# Tuning an antibody against a DUF424 family protein

The antibody in this story covers a patch of mixed character on a DUF424 family protein from a Candidatus Woesearchaeota archaeon. An acidic loop leads into a strand with backbone available for hydrogen bonding, followed by a short helical stretch bearing aromatic side chains. The binder is an Fv, made of heavy-chain (HC) and light-chain (LC) variable domains.

Target sequence: MIVKEHRHPDGKIVLAVCDSDLVGKKFEEGDKQLNLASSFYKGSEQEDLTVGDMMRNSDSVSIVGPKAIQLGLNEGIIEQESILTIAGIPYATTPLEKDI

Starting antibody: VH: QVQLVQSGAEVKKPGASVKVSCKASGYTFTDVPIHWVRQAPGQGLEWMGTIDPSNGVTNYAQKFQGRVSMTRDTSTSTVYMELSSLRYEDTAVYYCARRYKFVGFPPDYPGFYILAYWGQGTLVTVSS VL: QSVLTQPASVSGSPGQSITISCTGTSSNIGYHDSVSWYQQHPGKAPKLMIYEVSERPSGVSSRFSGSKSGNTASLTISGLQAEDEADYYCFSETDSGGFVFGGGTKLTVL

The predicted pose of the binder on its target:
């Protein structure tokens, strides 16, 4: 999987995780865009075990693709009900904000 | 198709107010903020502020604090920009614009505040 | 207070490459990878050419590219064509939650 760590000025860590075969692609549905060509997803290849460790050590994770989503589910980082789709591509983000 | 259609040109006197409308169509109005940008004749672009149509929360450029008011009407999918105490230097074309709706990013991820869709512009002329 | 500095004008011949710079501070250009570039022909609304420093919207020619190093962003136009003659603006988020445009650059194609 391709992963990239993003550090915010306040010290928060956001992890971008994407299936390797999806990086560099764009998907559109209506006025929504999933842009995997964005620098946000331009990371490096890492093995699943390493990605799992990185997810657990991050403050939030953005996860795209069926393999990345399955890893997020297995790690308990995301829940099934938080998974959305665009043009058939599953994606999710953490932390999830529930209705207030 | 995303469209932003603005109200027509206006002529105002110094000290008056102007209210420009921007009607959105082709998307869910409350999903993305609307920005206002102006351009004086022969001059560059100037960011004025934003409004979030979902809750009406605004963020104004410091230069316009106290003179600008941005509002929305969700029943008509329309945002408004009102500029008060008009001066000659407020003569400009006023644009509304919005970003793409990006998915797959954290809600607080910076860097996607771009102006992908623009209204046609509204000329406001301040003259006596 | 942050003003993004662009050259007032640049020029090039058809087929050449040119670069337009946009220099700010750590409070804007250096804050995040949020820089976008807009092309404006006379009498028309601005058109988005580059976003997120280096991303091209659908339908924008690959002759347009963007980059950033520290507090300076750059727009490069290769293979200059007559229709590239326009005004170009950079745009950035600030660390105070606002946004700023650069002063603009007039590109002349000889």
């Amino acid at each position: 999987m391709i992963v990239k760590e993003h550090r915010h000025p306040d010290g928060k860590i956001v992890l971008a995780v994407c299936d390797s075969d999806l990086v560099g692609k764009k998907f559109e549905e209506g006025d929504k865009q999933l842009n995997l060509a964005s620098s946000f997803y331009k990371g490096s290849e890492q093995e699943d075990l390493t990605v799992g460790d990185m997810m657990r050590n991050s403050d939030s994770v953005s996860i795209v693709g069926p393999k990345a989503i399955q890893l997020g589910l297995n790690e308990g980082i995301i829940e099934q009900e938080s998974i959305l789709t665009i043009a058939g591509i599953p994606y999710a983000t953490t932390p999830l904000e529930k209705d207030i | 198709q995303v469209q932003l259609v603005q109200s027509g040109a206006e002529v105002k006197k110094p000290g008056a107010s102007v209210k420009v409308s921007c009607k959105a169509s082709g998307y869910t109005f409350t999903d993305v903020p609307i920005h206002w940008v102006r351009q004086a004749p022969g001059q560059g672009l100037e960011w004025m502020g934003t409004i979030d149509p979902s809750n009406g929360v605004t963020n104004y450029a410091q230069k316009f604090q106290g003179r600008v008011s941005m509002t929305r009407d969700t029943s008509t999918s329309t945002v408004y920009m009102e500029l008060s105490s008009l001066r000659y230097e407020d003569t400009a074309v006023y644009y509304c614009a919005r970003r793409y709706k990006f998915v797959g990013f954290p809600p607080d991820y910076p860097g996607f505040y771009i102006l992908a869709y623009w209204g046609q512009g509204t000329l406001v002329t301040v003259s006596s | 207070q942050s003003v993004l500095t662009q050259p007032a004008s640049v020029s090039g011949s058809p087929g050449q490459s040119i670069t337009i710079s946009c220099t700010g501070t750590s409070s804007n250009i250096g804050y995040h990878d949020s820089v976008s570039w807009y092309q404006q022909h006379p009498g028309k609304a601005p058109k988005l050419m580059i976003y997120e420093v280096s991303e091209r919207p659908s339908g924008v020619s690959s002759r347009f590219s963007g980059s950033k190093s520290g507090n300076t962003a750059s727009l490069t136009i290769s293979g200059l064509q007559a229709e590239d003659e326009a005004d170009y603006y950079c745009f950035s988020e600030t660390d105070s939650g606002g946004f700023v445009f650069g002063g603009g650059t007039k590109l002349t194609v000889l």

Every structure and binding outcome here comes from computation, with no experiment behind it. Numbering runs sequentially along each chain. Antibody residues carry HC or LC, and all others belong to the target. Each variant is compared with the parent, the best design so far.

## Glycine in place of HC Tyr109

What's the verdict on this CDR-H3 mutation? Unfavourable, with weaker predicted binding. The tyrosine rests against target Phe40, and glycine has no side chain to offer there. The variant cannot be placed confidently on the target, so lost aromatic packing is only a plausible cause.

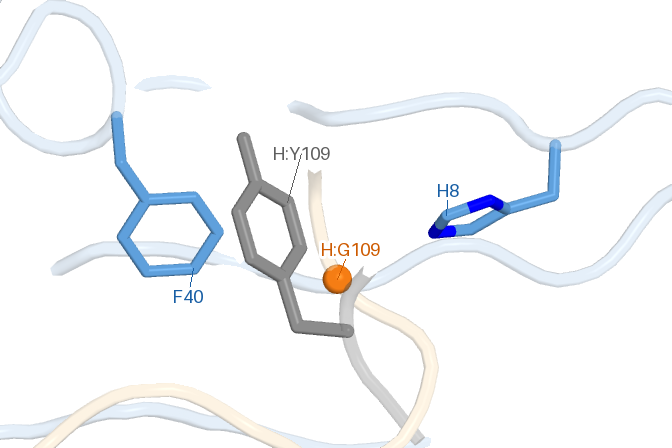
Glycine replaces HC Tyr109 near target His8 and Phe40, with the old side chain gray, the new residue orange and the target's residues blue. These views use one predicted model apiece and draw its polar contacts as dashes; the text follows the consensus of the predictions, so the two can differ.

## Asparagine in place of HC Gly104

What follows from adding a side chain at this CDR-H3 position? Predicted binding is reduced. The glycine hydrogen-bonds through its backbone to Tyr41, while the asparagine variant yields no dependable structure. The loop may need glycine's small size or conformational freedom.

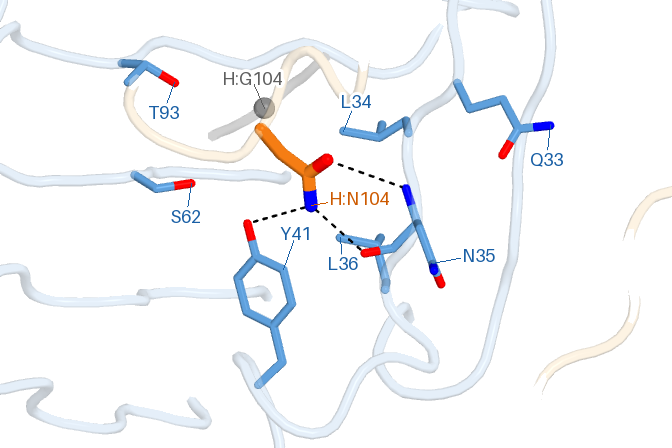
Asparagine replaces HC Gly104, shown with target Leu34, Tyr41 and Ser62.

## Histidine in place of HC Pro106

Does histidine improve the fit of CDR-H3? No, computed binding worsens. Proline lies against Val14 and Phe40, a hydrophobic spot that may suit its compact ring better than a polar imidazole. The new binding geometry is too uncertain to confirm that.

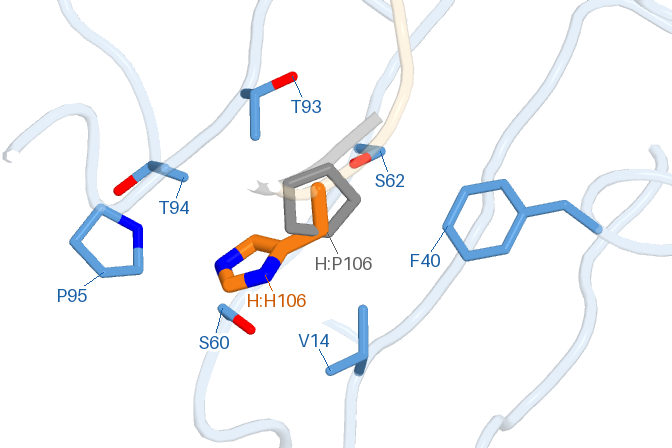
Histidine replaces HC Pro106 near target Val14 and Phe40.

## Glutamine in place of HC Phe105, aspartate in place of LC Glu55

What does this pair do to affinity? It raises the predicted affinity, and the variant becomes the parent. In CDR-H3, glutamine keeps phenylalanine's contact with Phe40. In CDR-L2, glutamate only grazes the target, whereas the shorter aspartate hydrogen-bonds to Asn35.

HC Tyr109 also gains hydrogen bonds to Ser39 and the Phe40 backbone, while HC Pro106 leaves Val14. The added polar contacts may explain the gain, but neither mutation can claim it alone.

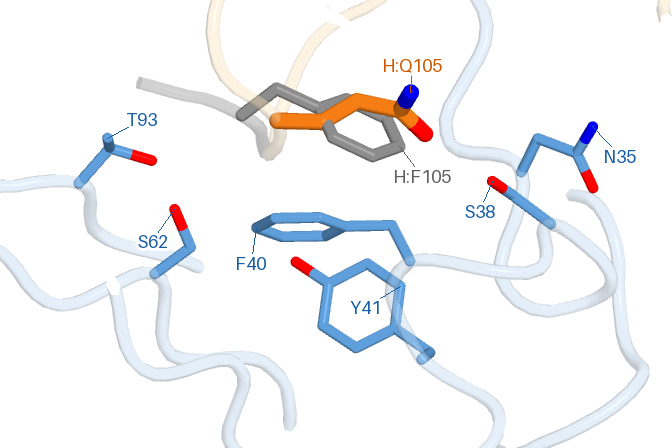
Glutamine replaces HC Phe105, shown with target Ser38, Phe40 and Tyr41.

## Histidine in place of HC Arg98

Is binding tighter, looser or the same? Far looser, by prediction. This arginine at the base of CDR-H3 forms a salt bridge with Asp31. Histidine is shorter and mostly uncharged at neutral pH, so it is probably a poor substitute, though the variant's position on the target is unresolved.

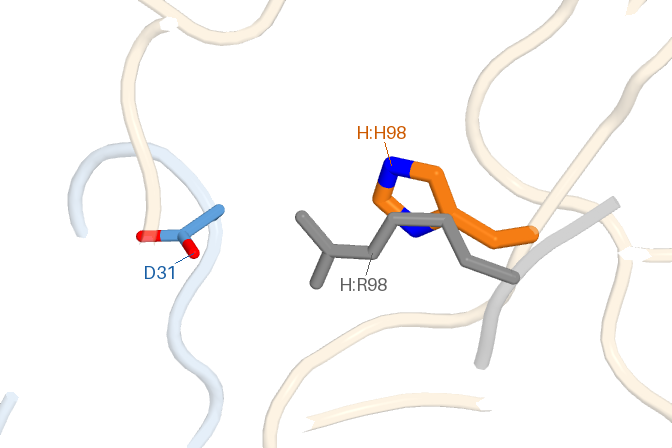
Histidine replaces HC Arg98 near target Asp31.

## Valine in place of HC Lys101, alanine in place of HC Tyr109

Does this CDR-H3 double variant retain less affinity than the parent? No, it is expected to retain about the same, and the parent stays. Valine keeps lysine's packing on Lys32 and backbone pairing with Gln33, and adds a backbone hydrogen bond to Asp31. Alanine gives up the tyrosine's contacts with His6, Ser39 and Phe40.

Elsewhere, HC Gln105 leaves Phe40, while the gains include a salt bridge from LC Asp55 to Lys26. Gains and losses may cancel, so this does not show that the tyrosine is dispensable.

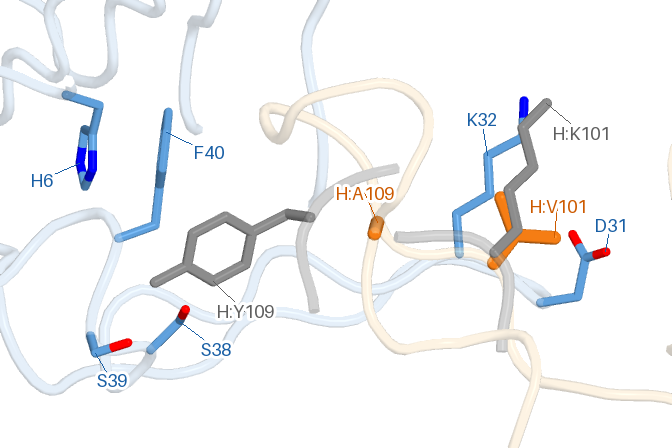
Valine and alanine replace HC Lys101 and HC Tyr109, shown with target Asp31, Lys32 and Phe40.

## Isoleucine in place of HC Tyr109

How does an aliphatic side chain fare here? Unfavourably: modelled binding weakens. Isoleucine still touches Phe40 but loses His6 and the hydrogen bonds to Ser39 and the Phe40 backbone. Hydrophobic contact with Phe40 alone does not seem to replace the broader reach of tyrosine.

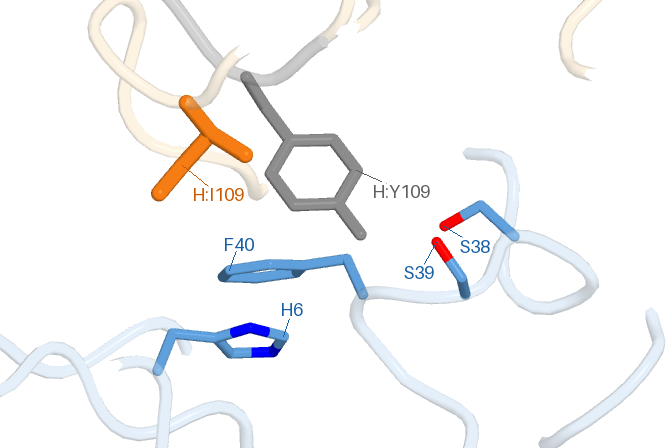
Isoleucine replaces HC Tyr109 near target His6, Ser39 and Phe40.

## Asparagine in place of HC Lys101

What is the consequence for binding? It is greatly enhanced in the prediction, making this the new parent. Asparagine preserves the contact with Lys32 and the backbone pairing with Gln33, and now both packs against and hydrogen-bonds to Asp31. HC Tyr27 in CDR-H1 settles against Asp31 too.

The neutral amide also removes a positive charge beside Lys32. Valine does so as well, in a double variant with no net gain, so the share owed to relieved repulsion is unclear.

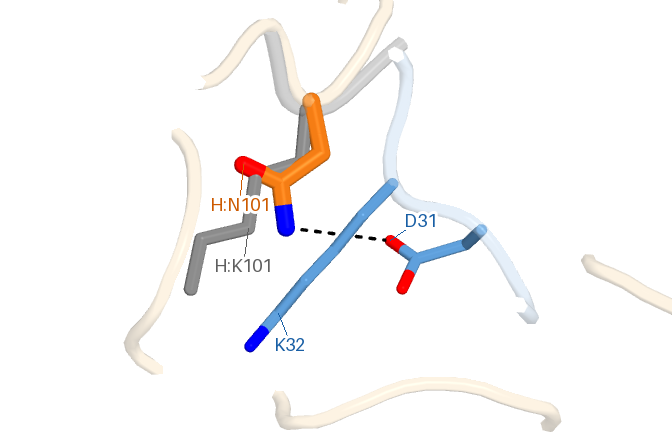
Asparagine replaces HC Lys101 beside target Asp31 and Lys32.

## Arginine in place of HC Tyr100

Does arginine make CDR-H3 more complementary to the target? No, predicted binding worsens. It keeps tyrosine's contact with Gln33 and adds a salt bridge to Glu28, but LC Tyr51 loses its hydrogen bond to Asn35. The new charge pair may not repay that loss and the cost of stripping water from charged groups.

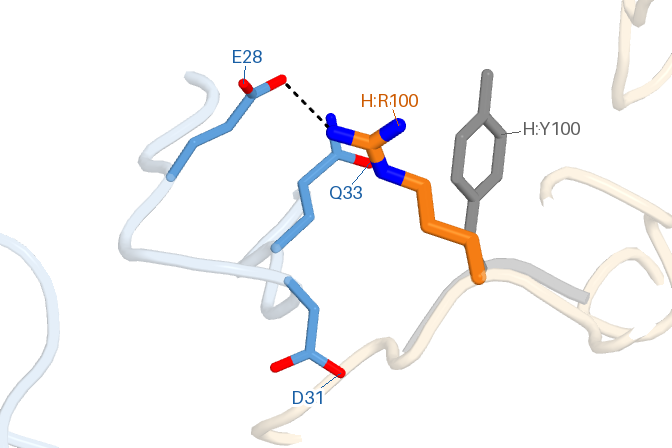
Arginine replaces HC Tyr100 near target Glu28 and Gln33.

## Tryptophan in place of HC Tyr109

What does a larger ring do to affinity? It leaves the computed affinity about where it was, so tyrosine stays. Tryptophan forgoes the hydrogen bonds to Ser39 and the Phe40 backbone but lies across His6, Ser39 and Phe40. Broad packing apparently makes up for the missing polar contacts.

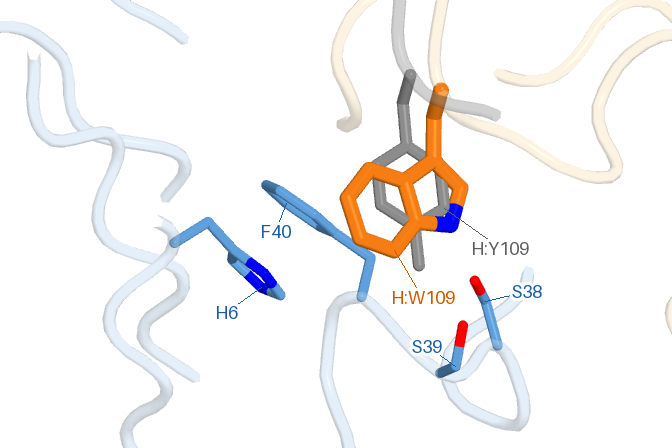
Tryptophan replaces HC Tyr109, shown with target His6, Ser39 and Phe40.

## Alanine in place of HC Gln105

Tighter, looser or the same? Tighter, as modelled, and alanine is carried forward. Like glutamine, it touches Phe40, so a methyl group suffices for this contact. LC Glu52 gains a hydrogen bond to the Ser39 backbone, while HC Tyr100 eases away from Gln33. A smaller side chain may let the surrounding loops seat better.

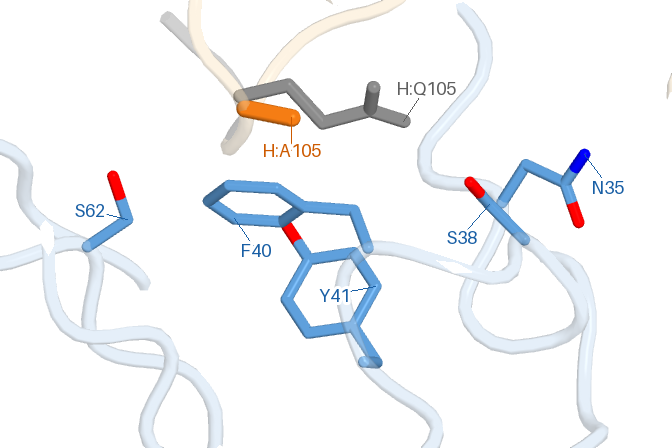
Alanine replaces HC Gln105 near target Ser38, Phe40 and Tyr41.

## Tyrosine in place of HC Phe112

Does adding this hydroxyl to CDR-H3 cost affinity? No, predicted affinity is about the same, and the parent is kept. Phenylalanine only brushes Ser38, whereas tyrosine hydrogen-bonds to it, and the HC Gly104 backbone gains a bond to Ser62. These bonds may simply replace ones made with water.

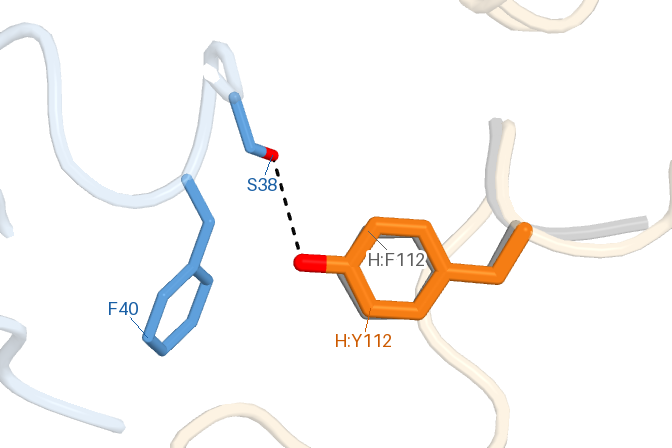
Tyrosine replaces HC Phe112 near target Ser38 and Phe40.

## Histidine in place of HC Phe102

What's the verdict on a polar ring at this CDR-H3 site? Unfavourable, with a drop in expected binding. Phenylalanine spreads over Gln33 and Asn35, while histidine trades that packing for a hydrogen bond to Gln33. Although both target residues are polar, they seem to favor cover from a hydrophobic ring.

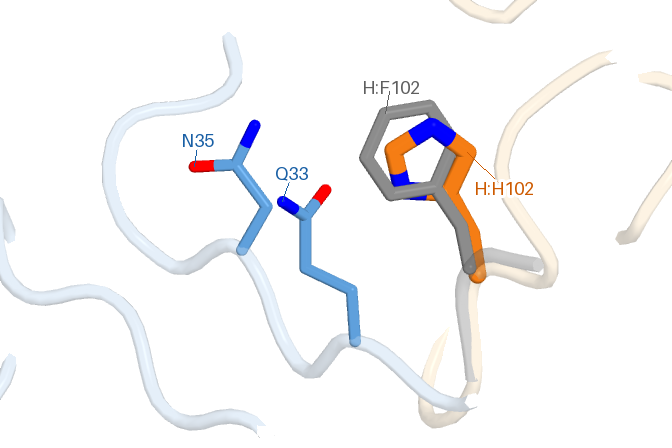
Histidine replaces HC Phe102 beside target Gln33 and Asn35.

## Serine in place of HC Tyr100, threonine in place of HC Phe102

What happens when both rings give way to small polar side chains? Predicted binding is sharply reduced. Serine loses tyrosine's faint contact with Gln33, and threonine only skims Gln33 where phenylalanine covers it and Asn35. LC Asp55 also loses its links to Lys26 and Asn35.

New contacts from HC Gly104 and HC Pro106 evidently fall short. The result fits a need for cover over this strand, though it cannot be pinned on either mutation.

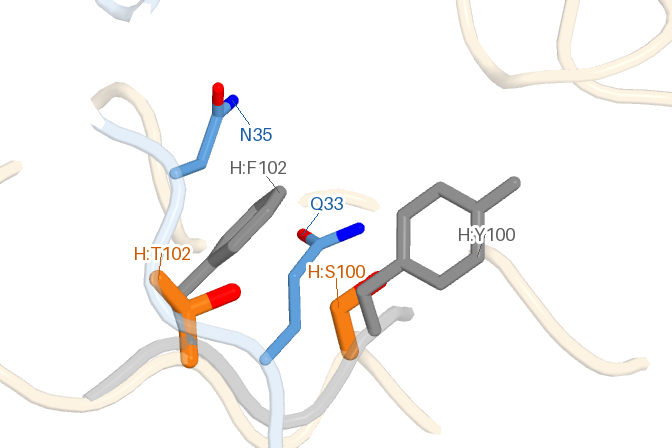
Serine and threonine replace HC Tyr100 and HC Phe102 near target Gln33 and Asn35.

## Methionine in place of HC Gly104

Does a long hydrophobic side chain improve complementarity? No, modelled binding is much worse. Methionine reaches Leu34, Ser62, Ile63, Val64, Tyr91 and Ala92, but glycine's backbone bond to Tyr41 disappears. HC Ala105 leaves Phe40, and HC Tyr109 loses His6 and its bond to the Phe40 backbone. Together with the asparagine result, this suggests that a side chain here disturbs how the loop sits.

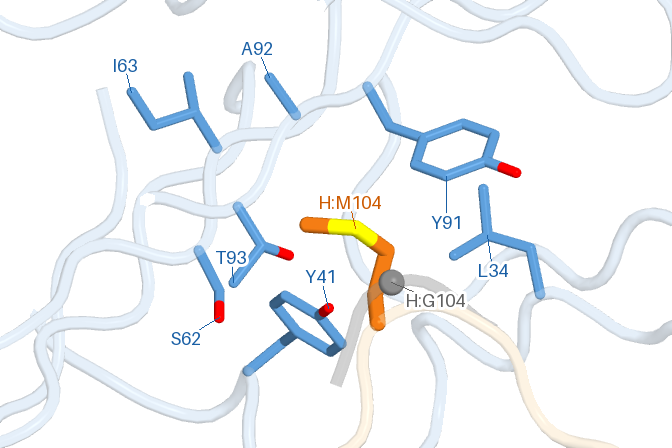
Methionine replaces HC Gly104, shown with target Leu34, Tyr41, Ser62 and Tyr91.

## Aspartate in place of LC Tyr51

What does this framework mutation do to affinity? It lowers the predicted affinity. Tyrosine hydrogen-bonds to Gln33 and Asn35, while aspartate, probably too short, makes no lasting contact. LC Asp55 also loses its bond to Asn35, and the new bonds elsewhere, including LC Ser58 to Glu28, do not appear to compensate.

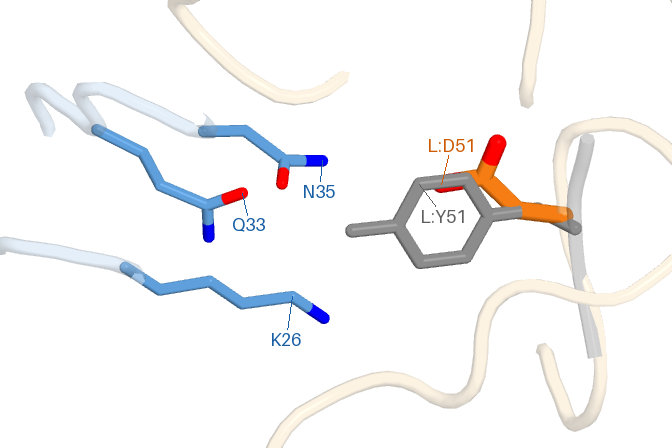
Aspartate replaces LC Tyr51 near target Lys26, Gln33 and Asn35.

## The resulting design

The best design carries asparagine in place of HC Lys101, alanine in place of HC Phe105 and aspartate in place of LC Glu55. It is predicted to bind far better than the starting antibody, and its interface is modelled with confidence.

Final antibody: VH: QVQLVQSGAEVKKPGASVKVSCKASGYTFTDVPIHWVRQAPGQGLEWMGTIDPSNGVTNYAQKFQGRVSMTRDTSTSTVYMELSSLRYEDTAVYYCARRYNFVGAPPDYPGFYILAYWGQGTLVTVSS VL: QSVLTQPASVSGSPGQSITISCTGTSSNIGYHDSVSWYQQHPGKAPKLMIYEVSDRPSGVSSRFSGSKSGNTASLTISGLQAEDEADYYCFSETDSGGFVFGGGTKLTVL

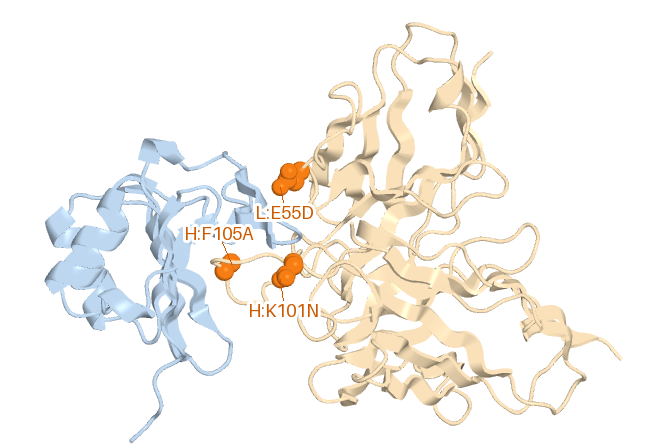
The final complex has the target in pale blue, the binder in pale orange and the side chains that differ from the start as orange spheres.

## What this target wants

Around Asp31, the predictions favor arginine at HC 98 for the salt bridge and a neutral amide at HC 101 beside Lys32. The neighbouring strand pairs with the backbone of HC Asn101 and HC Val103. Its Gln33 and Asn35 are best served by phenylalanine at HC 102 and the long, hydrogen-bonding tyrosine at LC 51. Acidic LC Glu52 and LC Asp55 add polar contacts with Ser38, Ser39, Lys26 and Asn35, though neither is tested alone.

Near Phe40 and Tyr41, the predictions favor a compact run of glycine, alanine and proline at HC 104 to 106, with tyrosine or tryptophan at HC 109. They argue against adding a side chain at HC 104, putting arginine at HC 100, or trading the rings over Gln33 and Asn35 for smaller polar groups. Above all, avoid buying a new contact at the expense of those the loops already make.